# Antibody substitutions against a clostridial nucleotide pyrophosphohydrolase

The target was a nucleotide pyrophosphohydrolase from Clostridia, possibly a single domain: MRTQEEIMQKVNYYKKKLADAMEEKEEFAGTSYPELDLIIFSLVDKLEALLWVLEIDLPEGDILDRIVGINH

The starting antibody Fv, with heavy and light chains each numbered sequentially: VH: QVQLVQSGGGVVQPGRSLKLSCLASGYPITKYASNWVKQRPGRGLEWIGRILGSPDLTHYNQDFKDRFTISRDKSKNTLYLQMNSLRPEDTAVYYCARYRKGILADWGQGTLVTVSS VL: DIQMTQSPSTLSASVGDRVTITCKASENINKYLSWYQQKPGKAPKLLIYGASSLQTGVPSRFSGSGSGTDFTLTISSLQPDDFATYYCGQGKSLDITFGQGTKVEVK

Folding the sequences together gives this model.
């Protein structure tokens, strides 16, 4: 079974990948990029699951803002 | 200073394969999308495709997707274009370019590929 | 794909002339239009981005205008260094497409 520290390391890994992907998406502002959006939402889904395991409550608001804004 | 240095071209027979290289310096290729562009002798510019900086996602012009593959090596800051089943109409100069907000802002010097029997 | 149509294909001009090149998109591309200059044996060089923004180091005699489908590159007073081929390129769609090019040659 993974430790809480190992799970948190994975959370931080996915947060970085999400932030990088969102920054990349800004390079394509003004056009639809469904394949990139699917990757972004997959990262969000993984983060939500891991935060639930860690018993970390998500703040109110947009799902992306809630994930990026979580204090660890 | 941003610089893209290309290599890997040459003369090849039809049906063969060739892998072009593009070494980037002055920026990490993980931060910007990289593109490949074809220019046949005396002809205009034709976009081949791109690879994102992050994630490692590719997108191709439909005319090239069956035979051409874009890849990279992050540790070498190098982009690649793998060209398979080459045809005489693939004879061209190939450019790599850095993408910024819909713009091909920085270009490599170009690599000549000649497909001839 | 969004098709880009440049006119004219070839333009003969003298030093000092005002040169105008047009580019038409097959659908609305807002201001996602760039202009490139290419000299023989050289890579294309970015001149204008966002339809009208001048790239760093490009002389002020170059200007761009337009929005939507109709775009113009203007050289206010042609210099010897400006004899080259010019391309427009759109970055609105995920597939980048270019105009066929306009060769500006000495009259």

All structures and effects on binding described here were predicted by computer, not measured in a laboratory.

Mutant 1. Introducing valine in place of heavy Leu57 and isoleucine in place of light Ser93 greatly decreased predicted affinity. Leu57, in CDR-H2, had rested against target Tyr33, Glu35, Leu36 and Ile39, whereas Ser93 only grazed target Thr31. The mutant could not be placed reliably. Valine may have been too short for that largely hydrophobic patch, but neither substitution was tested alone. The starting design remained the template for further substitutions.

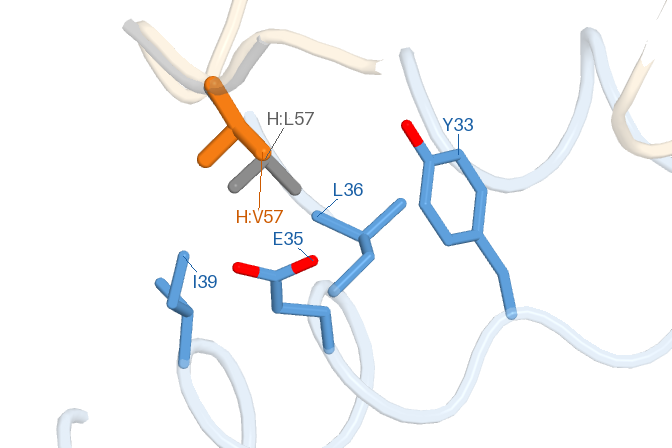
Valine in place of heavy Leu57, overlaid on the template's pose near target Tyr33, Glu35, Leu36 and Ile39, with the old side chain gray, the new orange and the target blue. Throughout, dashed lines are the polar contacts of just the one model drawn; the text counts only contacts that most of the models share.

Mutant 2. Carrying valine in place of heavy Arg50 and serine in place of light Lys92, the modelled complex appeared far less stable than the template's. Arg50 had lain against target Phe28, and the Lys92 backbone had hydrogen-bonded to target Thr31. No dependable binding arrangement emerged. Lost cover for Phe28 or lost positive charge near an acidic target could have contributed.

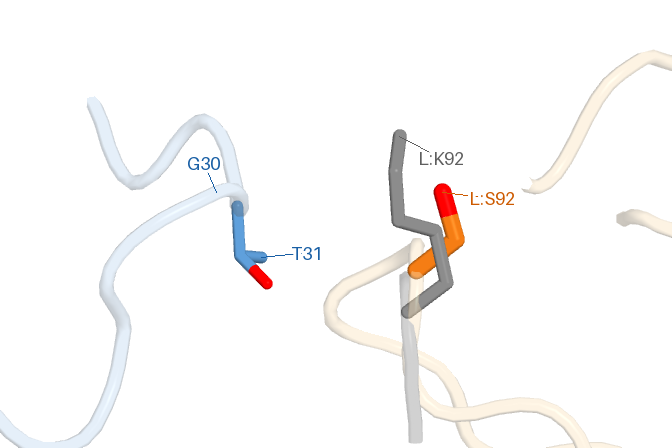
Serine in place of light Lys92, beside target Gly30 and Thr31.

Mutant 3. The form with asparagine in place of heavy Gly102 was predicted to grip the target more tightly. This CDR-H3 glycine had only brushed target Glu27. Asn102 made a backbone-to-backbone hydrogen bond with Glu27, packed against target Phe28, and hydrogen-bonded to the target loop at Thr31 and the Ala29 backbone. Its small, neutral amide apparently suited the loop's polar groups, outweighing heavy Lys101's lost packing against Glu27. This mutant became the template.

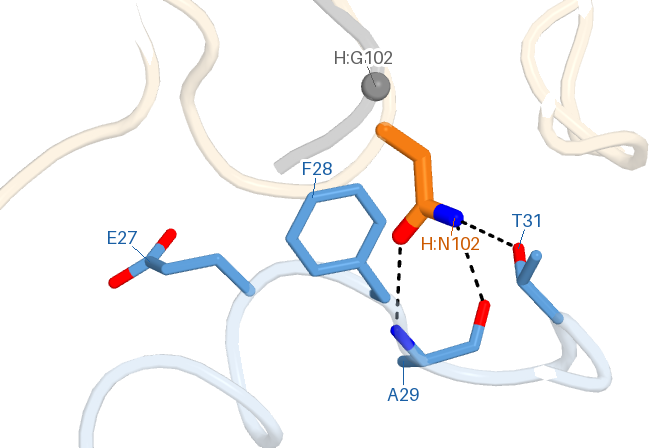
Asparagine in place of heavy Gly102, with target Glu27, Phe28, Ala29 and Thr31.

Mutant 4. Here aspartate in place of heavy Asn102 was examined, and predicted binding was sharply diminished. The backbone bond to target Glu27 survived, but the contacts with Phe28, Ala29 and Thr31 vanished. Aspartate resembles asparagine in shape, so chemistry was the likely cause: its charged side chain cannot donate hydrogen bonds and would be repelled by Glu27. Asn102 stayed.

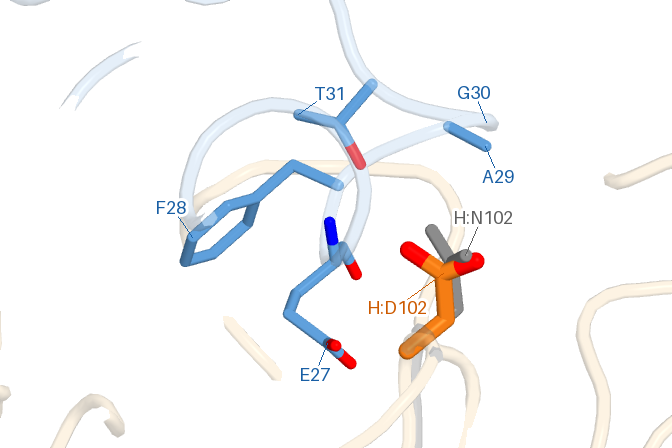
Aspartate in place of heavy Asn102, with target Glu27 through Thr31.

Mutant 5. Introducing asparagine in place of heavy Ser54 and lysine in place of heavy Pro55 greatly lowered predicted affinity. Ser54 had touched target Asp20 and bonded through its backbone to Glu24, while Pro55 lay against target Leu36 and Ile39. The mutant's position was uncertain. Lysine's charge plausibly suited those hydrophobic residues poorly, although the asparagine could also have been responsible. Both were dropped.

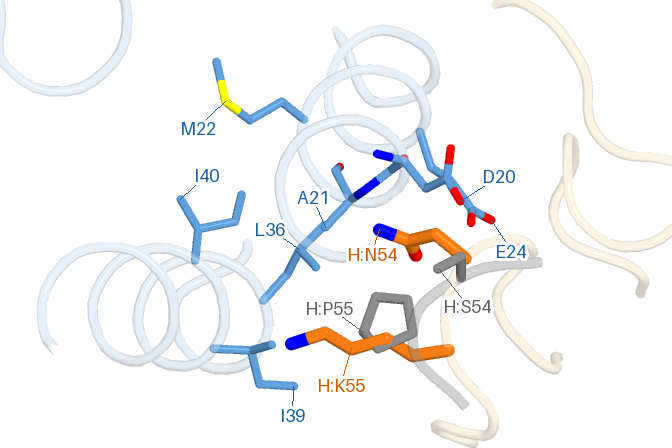
Asparagine and lysine in place of heavy Ser54 and Pro55, overlaid on the template's pose near target Asp20, Glu24, Leu36 and Ile39.

Mutant 6. With serine in place of heavy Tyr99 and aspartate in place of heavy Asn102, the computed complex looked much less stable than the template's. Tyr99 had packed against target Glu27 and Phe28, while Asn102 engaged these and the adjoining loop. No credible pose was found. Aspartate alone had already been very costly, so this discarded mutant revealed little about the serine.

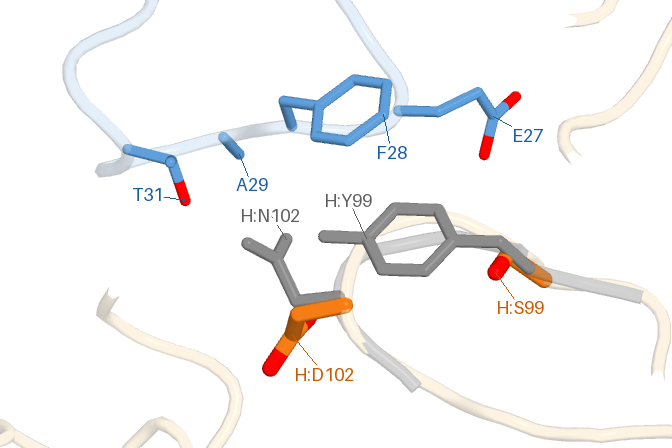
Serine and aspartate in place of heavy Tyr99 and Asn102, overlaid on the template's pose near target Glu27, Phe28, Ala29 and Thr31.

Mutant 7. The form with asparagine in place of heavy Ala33 was predicted to hold the target far less tightly. The backbone of this CDR-H1 alanine had hydrogen-bonded to target Glu24, and the mutant found no convincing fit. Such a close approach probably left little room for a larger, polar side chain. Alanine was kept.

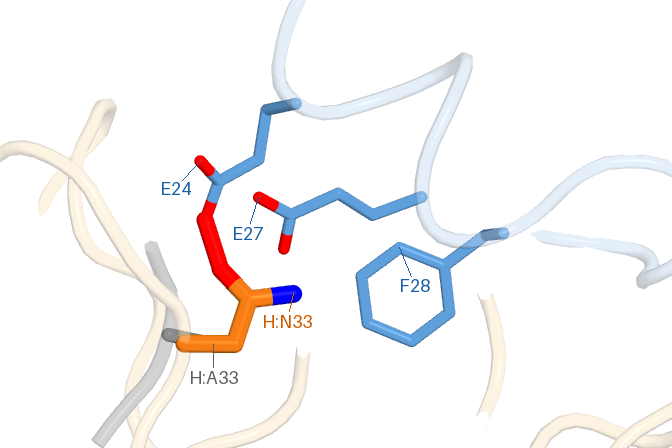
Asparagine in place of heavy Ala33, near target Glu24, Glu27 and Phe28.

Mutant 8. Here lysine in place of heavy Arg100 was examined, and predicted binding was essentially unaffected. Both side chains only skimmed target Glu27. Elsewhere, light Lys92 gained a hydrogen bond to the target Gly30 backbone, while heavy Lys31 approached the like-charged target Lys16. Keeping the charge at a marginal contact seemingly mattered little, and the template was unchanged.

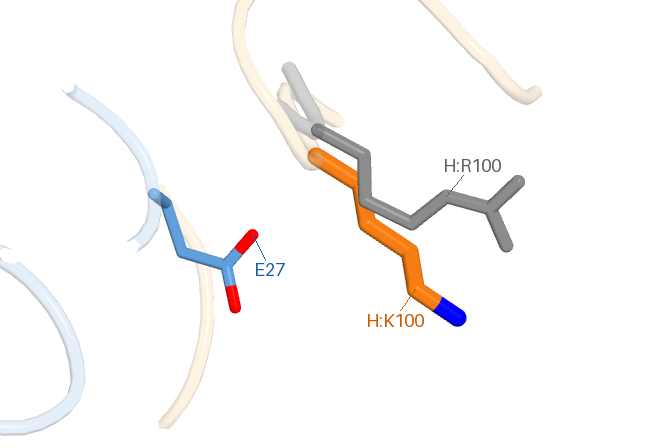
Lysine in place of heavy Arg100, beside target Glu27.

Mutant 9. Introducing phenylalanine in place of light Leu94 decreased predicted affinity. This CDR-L3 leucine had nestled against target Phe28, Thr31 and Tyr33; phenylalanine reached only Tyr33. Heavy His59 gained contacts with target Tyr33 and Glu35, but heavy Leu57 lost Tyr33 and heavy Tyr99 lost target Glu27. The rigid ring apparently fitted less well and shifted the interface, so leucine stayed.

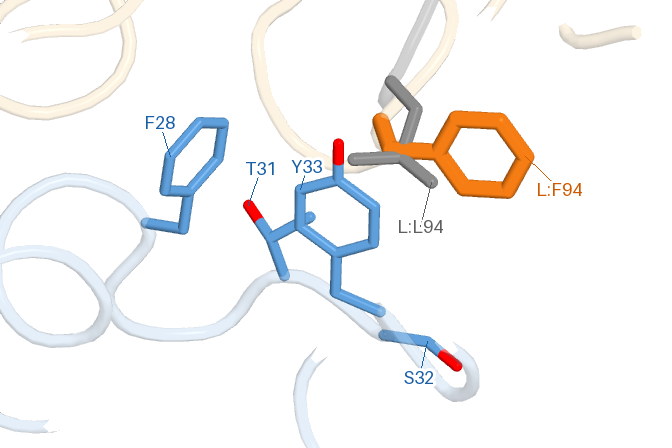
Phenylalanine in place of light Leu94, with target Phe28, Thr31, Ser32 and Tyr33.

Mutant 10. Carrying arginine in place of heavy Lys101, the modelled complex appeared about as stable as the template's. Arginine retained a backbone hydrogen bond to target Glu27, although the backbone-to-backbone one disappeared. Since this position bonded through its main chain, either long, basic side chain could presumably serve. The template kept lysine.

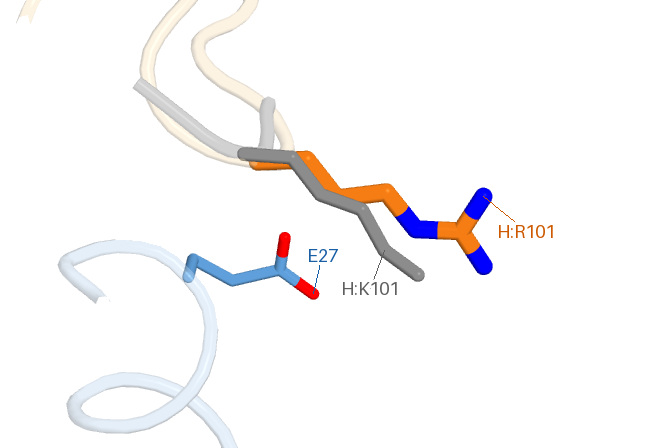
Arginine in place of heavy Lys101, beside target Glu27.

Mutant 11. The form with aspartate in place of heavy Tyr99 had a far weaker predicted grip, and no trustworthy pose. The substitution removed a ring that had packed against target Glu27 and Phe28 and introduced negative charge near that glutamate. Either effect could explain the loss, and tyrosine was retained.

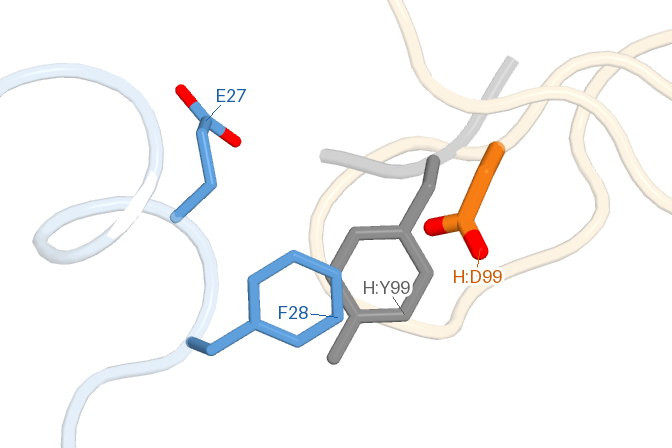
Aspartate in place of heavy Tyr99, near target Glu27 and Phe28.

Mutant 12. Here lysine in place of heavy Leu52 was examined, and predicted binding was severely diminished. Leu52 had sat among target Glu24, Phe28, Tyr33 and Leu36; the mutant could not be positioned with confidence. Despite the nearby glutamate, this site was mostly hydrophobic, and burying a charge there was probably costly. Leucine remained.

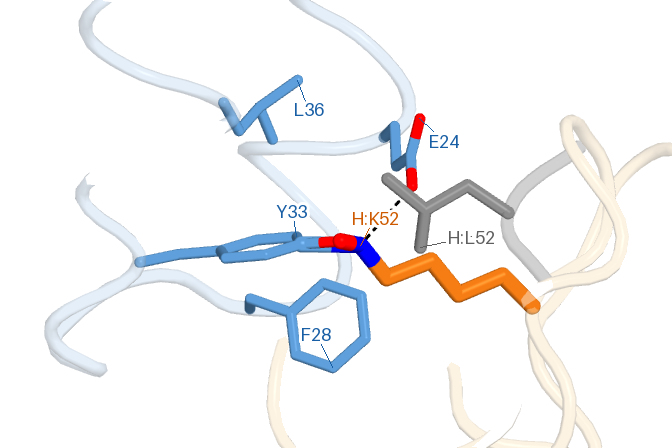
Lysine in place of heavy Leu52, near target Glu24, Phe28, Tyr33 and Leu36.

Mutant 13. Introducing glutamine in place of heavy Asn102 and tyrosine in place of light Lys92 reduced predicted affinity. Gln102 contacted only target Glu27, giving up Phe28, Ala29 and Thr31. Tyr92 still packed against target Gly30 and bonded to its backbone, but lost the bond to Thr31. Light Tyr32 also lost target Ala29 and Gly30. Glutamine may have been too long, or tyrosine too bulky, for this loop. Neither was adopted.

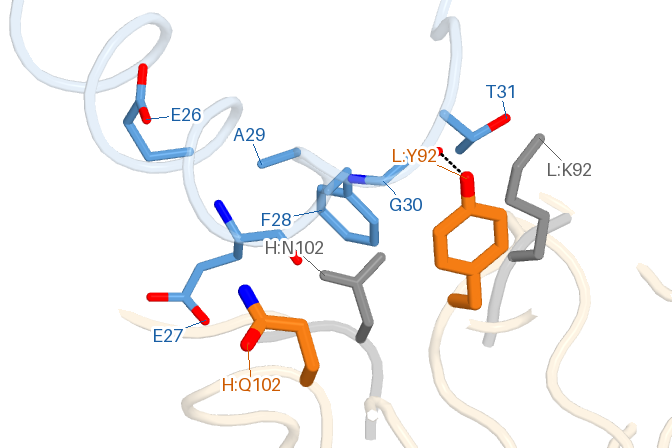
Glutamine in place of heavy Asn102 and tyrosine in place of light Lys92, with target Glu26 through Thr31.

Mutant 14. Carrying valine in place of heavy Pro55 and alanine in place of light Gly91, the modelled complex appeared more stable than the template's. Val55 kept proline's contact with target Ile39 but not Leu36. Ala91 formed a backbone hydrogen bond to target Thr31, which glycine had scarcely reached. Heavy Ser54 also gained packing against target Ala21 and Glu24, and a further hydrogen bond to Glu24. Valine may have let CDR-H2 settle closer, and alanine may have steadied CDR-L3, but their contributions were not separated. Both entered the template.

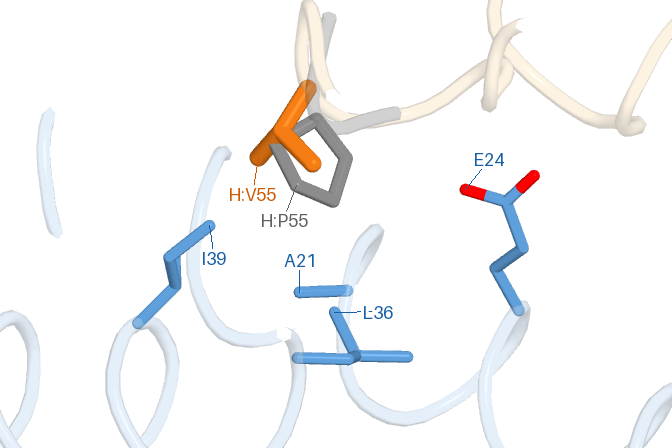
Valine in place of heavy Pro55, with target Ala21, Glu24, Leu36 and Ile39.

Mutant 15. The form with aspartate in place of light Leu94 was expected to hold the target less tightly. Aspartate still touched target Tyr33, but lost Thr31 and sat near the similarly charged Glu35. Heavy Leu57 lost its packing with target Tyr33 and Leu36, and light Lys92 with target Gly30. Repulsion probably compounded the loss of leucine's fit, and the mutant was set aside.

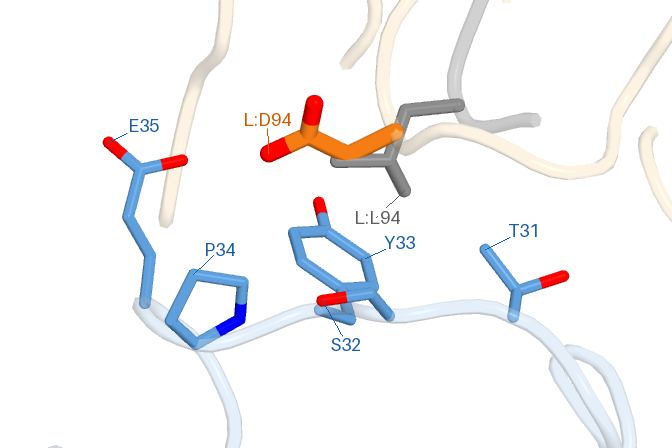
Aspartate in place of light Leu94, with target Thr31 through Glu35.

Mutant 16. Here phenylalanines in place of heavy Leu52 and heavy Ser54 were examined, and predicted binding was greatly diminished. Phe52 kept target Phe28 and Tyr33 but lost Glu24 and Leu36. Phe54 lost target Ala21 and serine's side-chain bond to Glu24. Heavy Ala33 lost its Glu24 bond, and heavy Leu57 left Tyr33 and Leu36. New contacts from heavy Val55 to Glu24 and light Leu94 to Phe28 did not compensate. One or both rings probably crowded CDR-H2, and the template stood.

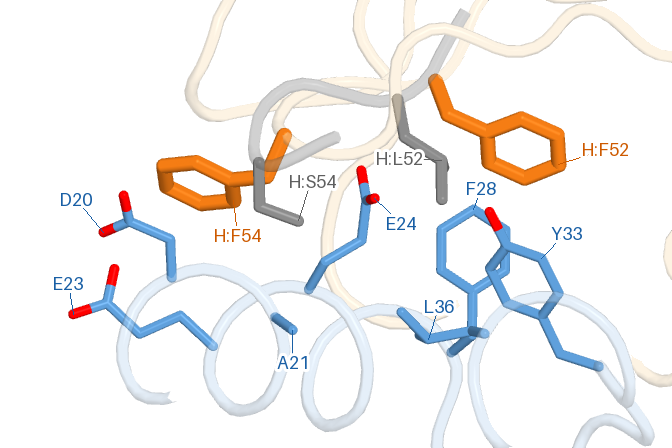
Phenylalanines in place of heavy Leu52 and Ser54, with target Asp20, Ala21, Glu24, Phe28, Tyr33 and Leu36.

The best design was mutant 14, with heavy Val55, heavy Asn102 and light Ala91. Its interface was modelled confidently, and its predicted binding far surpassed that of the starting design.

Its sequence: VH: QVQLVQSGGGVVQPGRSLKLSCLASGYPITKYASNWVKQRPGRGLEWIGRILGSVDLTHYNQDFKDRFTISRDKSKNTLYLQMNSLRPEDTAVYYCARYRKNILADWGQGTLVTVSS VL: DIQMTQSPSTLSASVGDRVTITCKASENINKYLSWYQQKPGKAPKLLIYGASSLQTGVPSRFSGSGSGTDFTLTISSLQPDDFATYYCGQAKSLDITFGQGTKVEVK

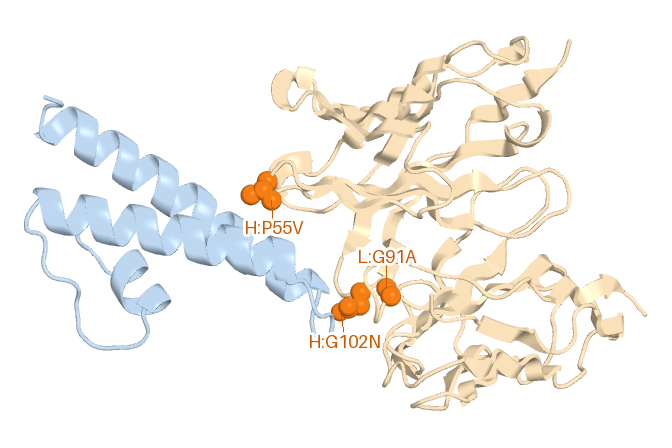
The final complex, with the target pale blue, the antibody pale orange and side chains differing from the start as orange spheres.

The predictions favored uncharged, well-fitting side chains over the target's hydrophobic patch of Phe28, Tyr33, Leu36 and Ile39: leucines at heavy 52, heavy 57 and light 94, tyrosine at heavy 99, and valine at heavy 55, tested only together with light Ala91. Around target Glu24, they favored small residues, with heavy Ala33, Gly53 and Ser54 offering backbone hydrogen bonds. At the target's Ala29 to Thr31 loop, heavy Asn102 gave the only gain traced to a single substitution, alongside contacts from light Tyr32, Ala91 and Lys92. Heavy Lys31 formed salt bridges with target Asp20 and Glu23, though it was never varied, and heavy 100 and 101 each accepted lysine or arginine.

The predictions argued against aspartate near target Glu27 or Glu35, lysine at heavy 52, and larger side chains at heavy 33 or light 94. Overall, they favored snug hydrophobic packing bordered by compact hydrogen-bonding residues.